The binder covers a patch on a bacterial transcriptional regulator of the PadR family, where helices present two tyrosines, a proline, an isoleucine and two glycines. Around this largely uncharged centre lie a histidine and several lysines and arginines, most of them on neighbouring loops and strands.

Target sequence: MKRAEEFLPLSQATYYILLSLREVRHGYGIIKDVEEISHGEVSMGPGTLYGALGKLEKQSIITKSKEIKGDRRKFYELTFLGKEVLLLEFKRLNSLVDNAKEYIEQLEGENNDNKEV

Starting design, a minibinder of 69 residues: SLERLERLLRLAQQAYENNDAELLEEIYSELARMQKAGPSDDIEDAINQVLFLIEDGEEKAKREAAANN

Predicted structure:
């Protein structure tokens, strides 16, 4: 029995792959969407992508969608577990930002004071 | 064999870099025959990677054609 918490934290690449699978996509579509939503910060080649997809499929986080007649491409979608993993990772990241906010604002204030000199 | 798959993937990368769509399709066809003869996850992964290169090459060609028109 697998629980979403045991897959956290995700790598940045894995997080964006799952986010791209908010819609059913094939491999090329995943890479293009990851590049788009990450503003080019995350890119990967097909070998890295399919390695990650294979691992996620073995973990039951994603699954292959129904085949489309006449289409050689494999399409993927999030499982119920995959949706839970994505949502928990988002919450974890949000918590990290929220917990740091006060201290980061103080640090920025220190930088501004030093620059006035 | 794993050696043959690695060689075919290197050839596919070279064909992609040379814009050799015909060679990419030949490599896909060879991999498809290998998968039919003896299915394996490694061959399936290779097929998916070659199909990715084929699609990326087609999209690159479309962008270049649009830019020239």
């Amino acid at each position: 029995m697998k629980r979403a918490e045991e897959f956290l934290p995700l790598s940045q690449a894995t997080y964006y792959i799952l986010l791209s699978l908010r819609e059913v996509r094939h491999g090329y579509g995943i890479i293009k969407d990851v590049e788009e939503i990450s503003h080019g910060e995350v890119s990967m080649g097909p070998g890295t992508l399919y390695g990650a997809l294979g691992k996620l499929e073995k973990q039951s986080i994603i699954t292959k969608s129904k085949e489309i007649k006449g289409d050689r491409r494999k399409f993927y979608e999030l499982t119920f577990l995959g949706k839970e993993v994505l949502l928990l990772e988002f919450k974890r990241l949000n918590s990290l930002v929220d917990n740091a906010k006060e201290y980061i604002e103080q640090l920025e204030g220190e930088n501004n004071d030093n620059k006035e000199v | 064999s794993l050696e043959r798959l690695e060689r075919l993937l290197r050839l596919a990368q070279q064909a992609y870099e040379n814009n050799d769509a015909e060679l990419l399709e030949e490599i896909y066809s060879e991999l498809a025959r290998m998968q039919k003869a003896g299915p394996s996850d490694d061959i399936e992964d290779a097929i998916n990677q070659v199909l990715f290169l084929i699609e990326d090459g087609e999209e690159k060609a479309k962008r270049e054609a649009a830019a020239n028109n």

The binder's third helix makes most of the contacts, and every edited position lies on it unless stated otherwise. From the second helix, binder E25 and Y28 both reach target R72. All structures and outcomes here are computed, so each verdict reflects a prediction and not a measurement. Each variant is made from the running best, initially the starting design, and is compared with it.

## Variant 1: positions 51 and 56

The edits are L to R at position 51 and D to W at position 56. Binder L51 lies against target R72, while D56 touches and hydrogen-bonds to target Y28. The variant comes out far behind in the prediction. It has no reliable placement on the target, so new contacts cannot be read. Repulsion between arginines and crowding by the tryptophan are both possible causes.

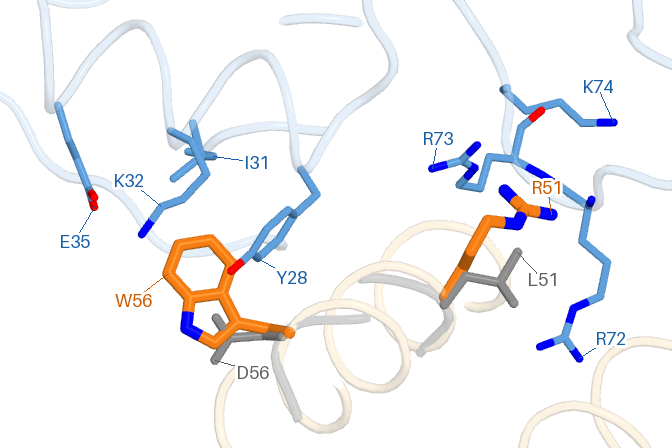
L to R at position 51 and D to W at position 56, laid onto the earlier pose, with old side chains gray, new ones orange and target residues, including Y28 and R72, blue. Here and below, any dashes link polar atoms that lie close in one sampled model; the text goes by what most predictions agree on, which may be fewer bonds.

## Variant 2: positions 51 and 55

L to W at position 51 is paired with E to F at position 55. The leucine rests on target R72; the glutamate touches target H26 and Y28, hydrogen-bonds to H26 and forms a salt bridge with R73. This pair ranks far lower, and the prediction settles on no clear pose. Phenylalanine cannot make the glutamate's polar contacts, though the added bulk at either position may also matter.

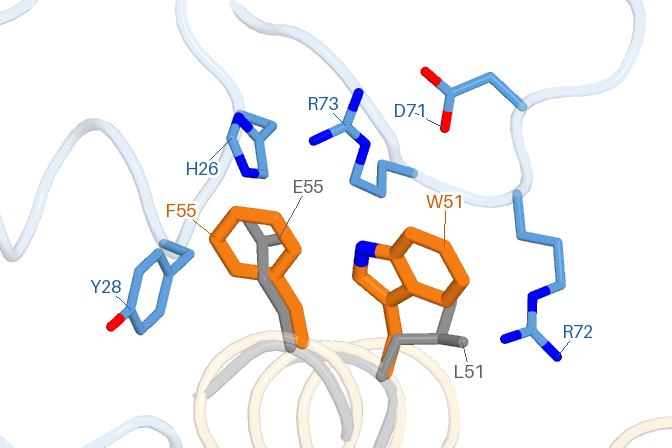
L to W at position 51 and E to F at position 55, laid onto the earlier pose beside target H26, Y28, R72 and R73.

## Variant 3: positions 55 and 59

Here the edits are E to V at position 55 and E to I at position 59. Both glutamates touch target Y28, and E55 also reaches target H26 and R73. Together the edits are expected to hurt greatly. No dependable pose emerges, perhaps because two acidic groups have gone from a helix facing a positively charged rim.

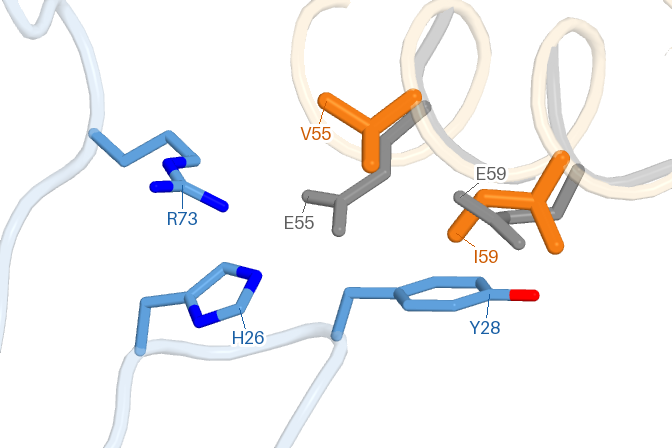
E to V at position 55 and E to I at position 59, laid onto the earlier pose near target H26, Y28 and R73.

## Variant 4: position 52

The single edit is F to V at position 52, where the ring sits centrally against target G27, Y28, I31, P46 and Y50. The variant ranks higher and becomes the running best. Valine keeps these partners except Y50, and binder L53 now reaches target P46. Plausibly, the compact branched side chain lets the helix settle better against the proline.

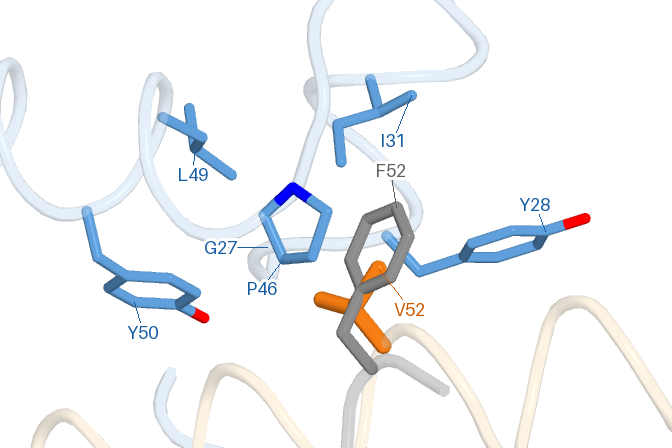
F to V at position 52 among target G27, Y28, I31, P46 and Y50.

## Variant 5: positions 53 and 59

L to M at position 53 comes with E to F at position 59. The old residues touch target P46 and Y28, respectively. In the prediction this variant falls far behind. Methionine still meets P46, but phenylalanine only grazes target Y28 and K32. A poorly buried ring or the more flexible methionine could be responsible.

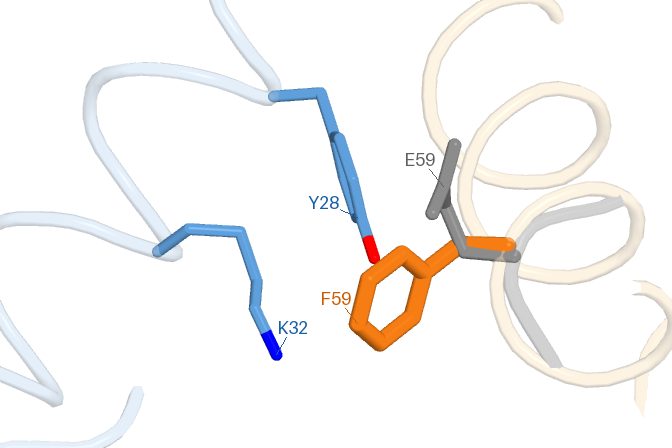
E to F at position 59, with target Y28 and K32.

## Variant 6: isoleucine at 59

E to I at position 59 is now made alone, replacing a side chain that leans on target Y28. The ranking is essentially unchanged, and the edit is not kept. Isoleucine also lies against Y28, suggesting that this contact needs no charge. It also hints that position 55 accounts for the loss in variant 3, although that variant still has F52.

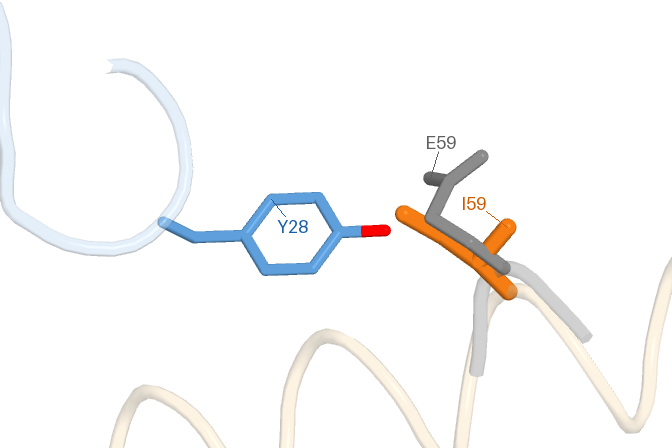
E to I at position 59 beside target Y28.

## Variant 7: aspartate at 59

E to D at position 59 shortens the same glutamate on target Y28 while keeping its charge. The variant comes out about level, so the running best stands. Aspartate touches Y28 and adds a hydrogen bond to it, but the pose shifts and binder V52 loses target G27. The gain and the loss may cancel.

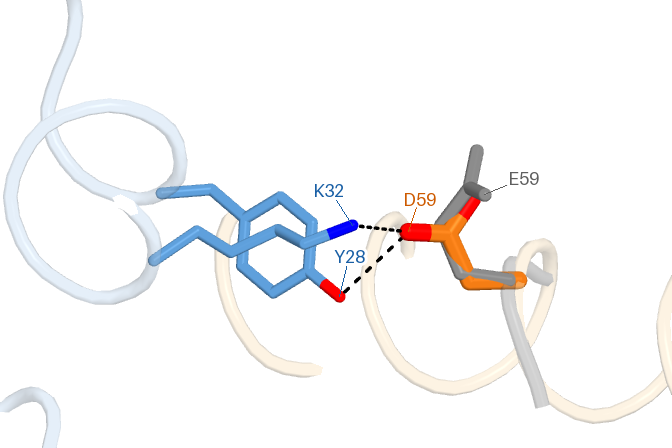
E to D at position 59, with target Y28 and K32.

## Variant 8: positions 49 and 52

This variant combines Q to F at position 49 with V to F at position 52. In the running best, Q49 covers target P46, G47 and Y50, and V52 covers G27, Y28, I31 and P46. The combination ranks far lower. F49 retains only P46, F52 trades G27 for Y50, and binder L53 loses P46. Two rings a helical turn apart may keep the helix from seating closely.

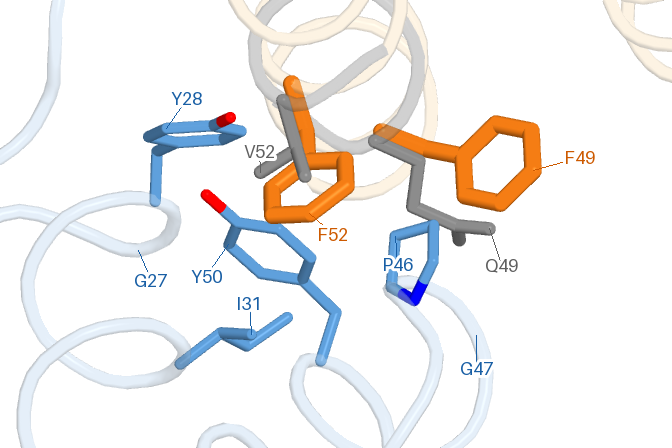
Q to F at position 49 and V to F at position 52, near target G27, Y28, P46, G47 and Y50.

## Variant 9: positions 56 and 59

The edits are D to A at position 56 and E to D at position 59. Both old residues touch target Y28, with D56 supplying a hydrogen bond. The variant comes out ahead in the prediction, and both edits are carried forward. A56 still touches Y28, while D59 lies against it, takes over the hydrogen bond and forms a salt bridge with target K32. Since D59 alone makes little difference, the gain probably depends on the alanine, which may spare two nearby carboxylates from competing for one tyrosine.

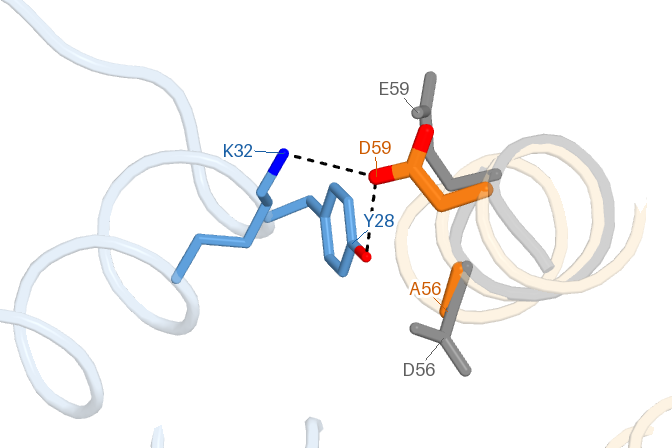
D to A at position 56 and E to D at position 59, with target Y28 and K32.

## Variant 10: positions 45 and 47

D to S at position 45 and I to A at position 47 alter residues with no consistent contact with the target. The pair is expected to help and joins the running best. S45 just brushes target Y50, and A47 still has no steady partner. Binder E55 loses its packing against target H26 and its salt bridge with R73, though it keeps the hydrogen bond to H26. These contacts do not explain the gain.

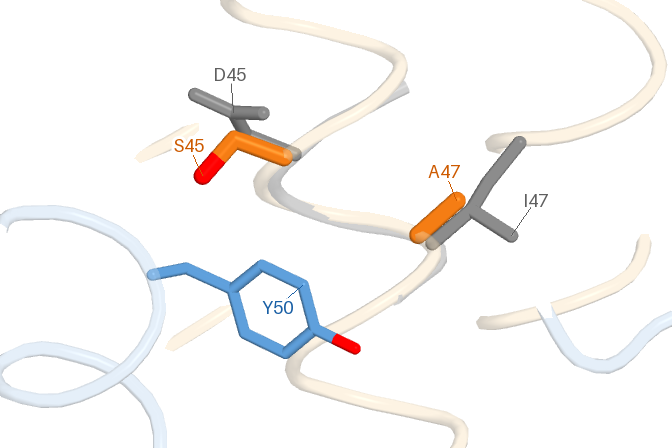
D to S at position 45 and I to A at position 47, with target Y50.

## Variant 11: positions 25 and 51

E to T at position 25, on the second helix, accompanies L to V at position 51. E25 forms a salt bridge with target R72, and L51 now lies along R72 and R73. The prediction puts this variant far behind. The binder adopts a different pose, with T25 lacking a steady partner and V51 against target Y28 and Y50. The old pair probably helps locate the binder on the arginine loop, one by charge and the other by nonpolar contact.

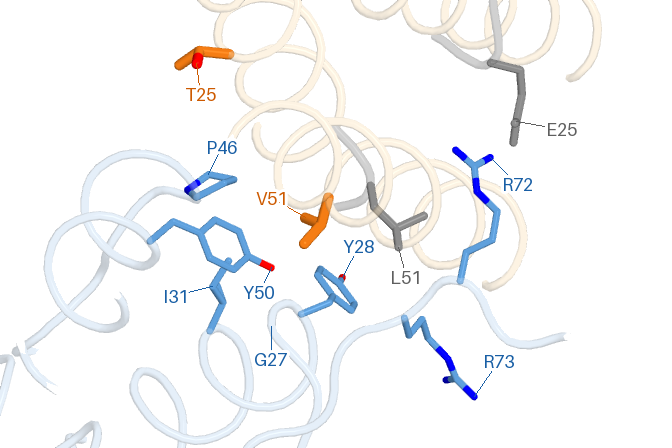
E to T at position 25 and L to V at position 51, with target Y28, Y50, R72 and R73.

## Variant 12: positions 25 and 55

The edits are E to Y at position 25 and E to I at position 55. The first glutamate pairs with target R72; the second hydrogen-bonds to target H26 and touches Y28. The result ranks far lower, with no trustworthy pose to inspect. Removing polar anchors from two helices at once is a likely cause, but their shares cannot be separated.

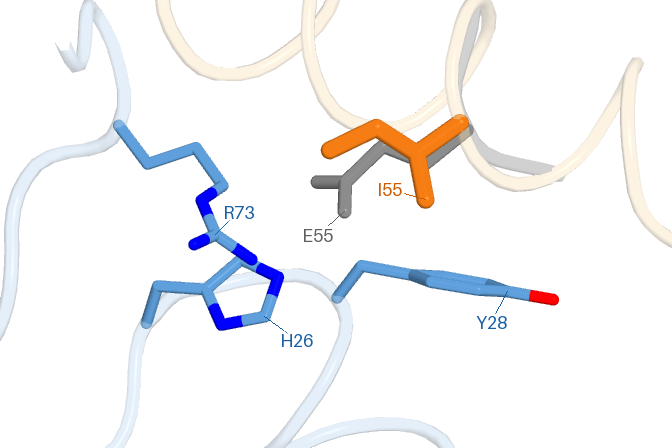
E to I at position 55, laid onto the earlier pose near target H26, Y28 and R73.

## Variant 13: positions 49 and 52

Q to M at position 49 is made together with V to F at position 52. The glutamine meets target P46, G47 and Y50, and the valine meets G27, Y28, I31 and P46. These edits are expected to hurt severely. Yet M49 keeps the same partners, F52 adds target L49 and Y50, and binder E55 again lies against target H26. The contacts do not account for the drop, although it agrees with the earlier preference for valine over phenylalanine.

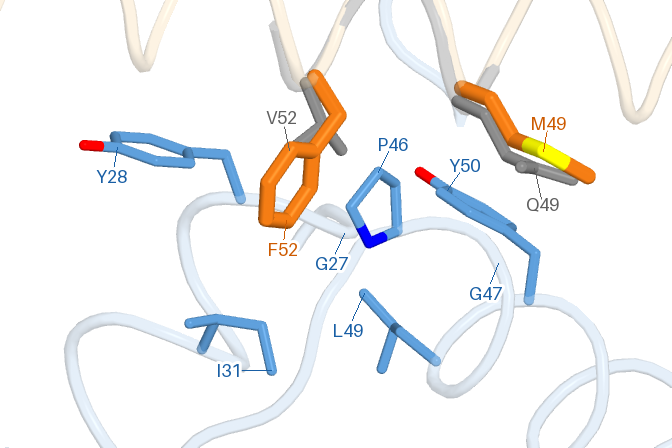
Q to M at position 49 and V to F at position 52, among target Y28, P46, G47, L49 and Y50.

## Variant 14: positions 44 and 52

E to D at position 44 is coupled with V to W at position 52. E44 forms a salt bridge with target K64, on a strand, while V52 occupies the central patch. The variant ranks lower. D44 has no steady contact; W52 loses target G27 but adds G45 and L49, and binder E55 regains its packing against target H26. Aspartate may be too short to reach the lysine, and the tryptophan's own effect is unclear.

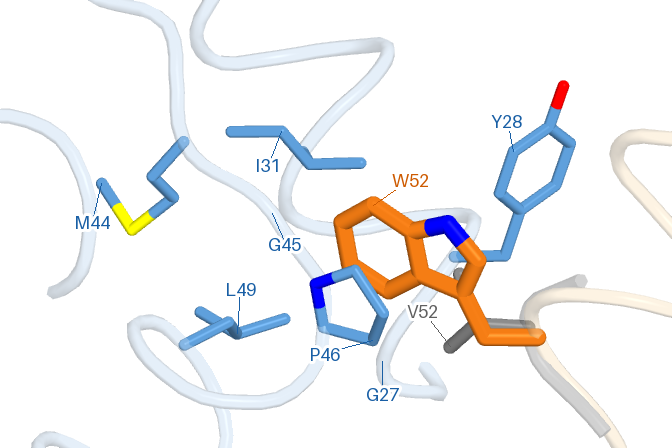
V to W at position 52 among target G27, Y28, I31, G45, P46 and L49.

## Variant 15: positions 48 and 49

The edits are N to W at position 48 and Q to Y at position 49. Both amide side chains touch target Y50, and Q49 also covers P46 and G47. The pair comes out far behind in the prediction. Y49 keeps those partners, while W48 spreads across target G27, L49, Y50, K74 and Y76. Binder S45 and E55 gain packing against target Y50 and R73, respectively, but V52 loses target I31. The large rings may add contacts at the expense of the central fit.

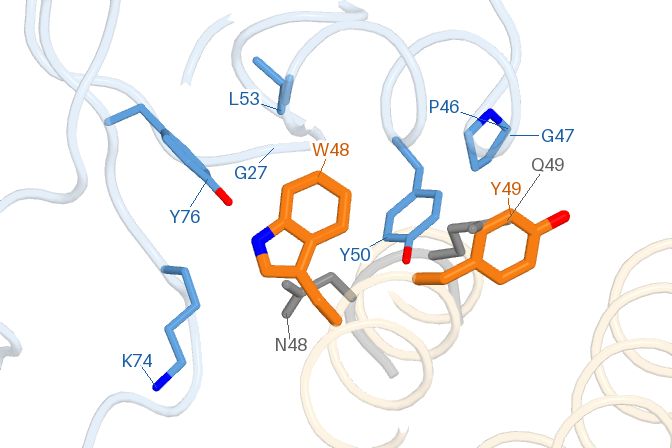
N to W at position 48 and Q to Y at position 49, with target G27, P46, Y50, K74 and Y76.

## Variant 16: position 48

N to E at position 48 places a charge where asparagine rests on target Y50. This edit alone ranks far lower. The pose is different, with E48 touching target H26 and Y28, hydrogen-bonding to H26 and forming a salt bridge with R73. These are the contacts of binder E55 in the starting design, so the new carboxylate may draw the helix out of register.

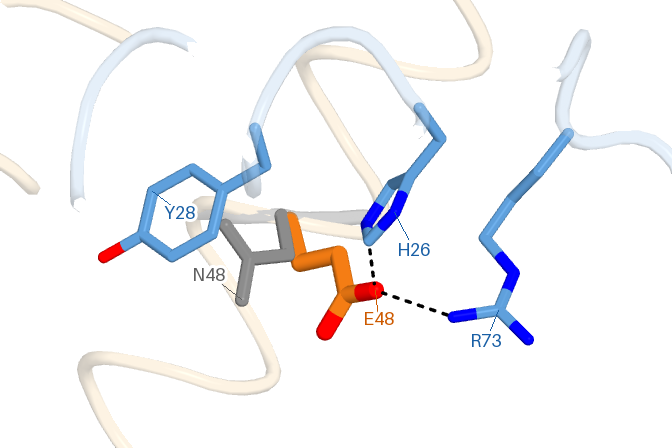
N to E at position 48, with the old binder laid onto the new pose near target H26, Y28 and R73.

## Variant 17: position 44

E to D at position 44 is made by itself, shortening the partner of target K64. The edit is expected to hurt greatly. The binder sits differently, with D44 touching target Y28 and K32, hydrogen-bonding to the first and forming a salt bridge with the second. Because the charge is unchanged, reach appears to matter here. The milder loss in variant 14 therefore cannot be taken as evidence against its tryptophan.

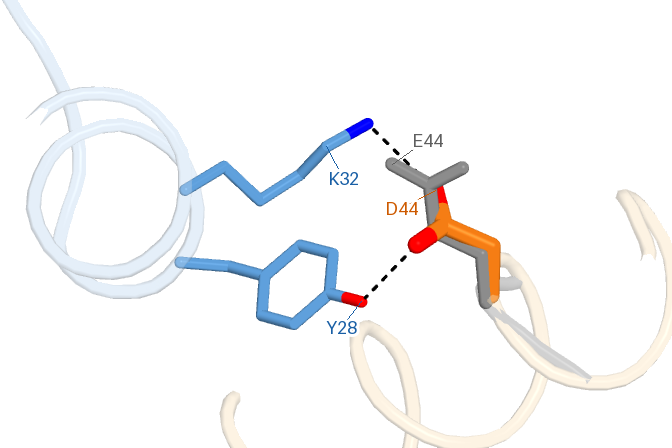
E to D at position 44, with the old binder laid onto the new pose beside target Y28 and K32.

## What the predictions favor

The overall best is variant 10, which ranks far higher than the start and has a confidently predicted interface. It carries D to S at position 45, I to A at position 47, F to V at position 52, D to A at position 56 and E to D at position 59.

Final sequence: SLERLERLLRLAQQAYENNDAELLEEIYSELARMQKAGPSDDIESAANQVLVLIEAGEDKAKREAAANN

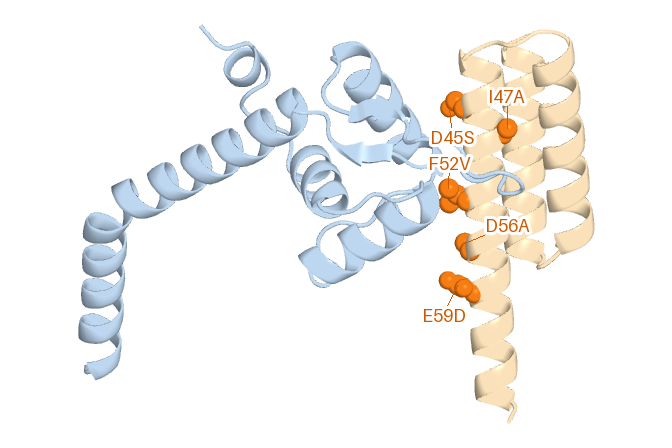
The whole final complex, with the target pale blue, the binder pale orange and side chains that differ from the start as orange spheres.

The predictions favor a helix with modest nonpolar side chains at its centre: V52 on target G27, Y28, I31 and P46, L53 against P46, and A56 against Y28. The neutral amides N48 and Q49 cover the surface around target Y50. Small residues at positions 45 and 47 are favored as a pair, for reasons the contacts leave open.

Around the centre, the predictions favor acidic side chains of suitable length: E44 for target K64, E25 for R72 and E55 for H26, with binder L51 and Y28 also resting on R72. Position 59 tolerates isoleucine or either acid, and in the best design, alongside A56, its aspartate engages target Y28 and K32.

They disfavor phenylalanine at position 52, glutamate at 48 and a shorter acid at 44. On the weaker evidence of paired edits, they also disfavor removing the acids at 25 and 55, replacing L51, and placing large rings at 48 and 49. On this surface, touching more of the target does not by itself improve predicted binding.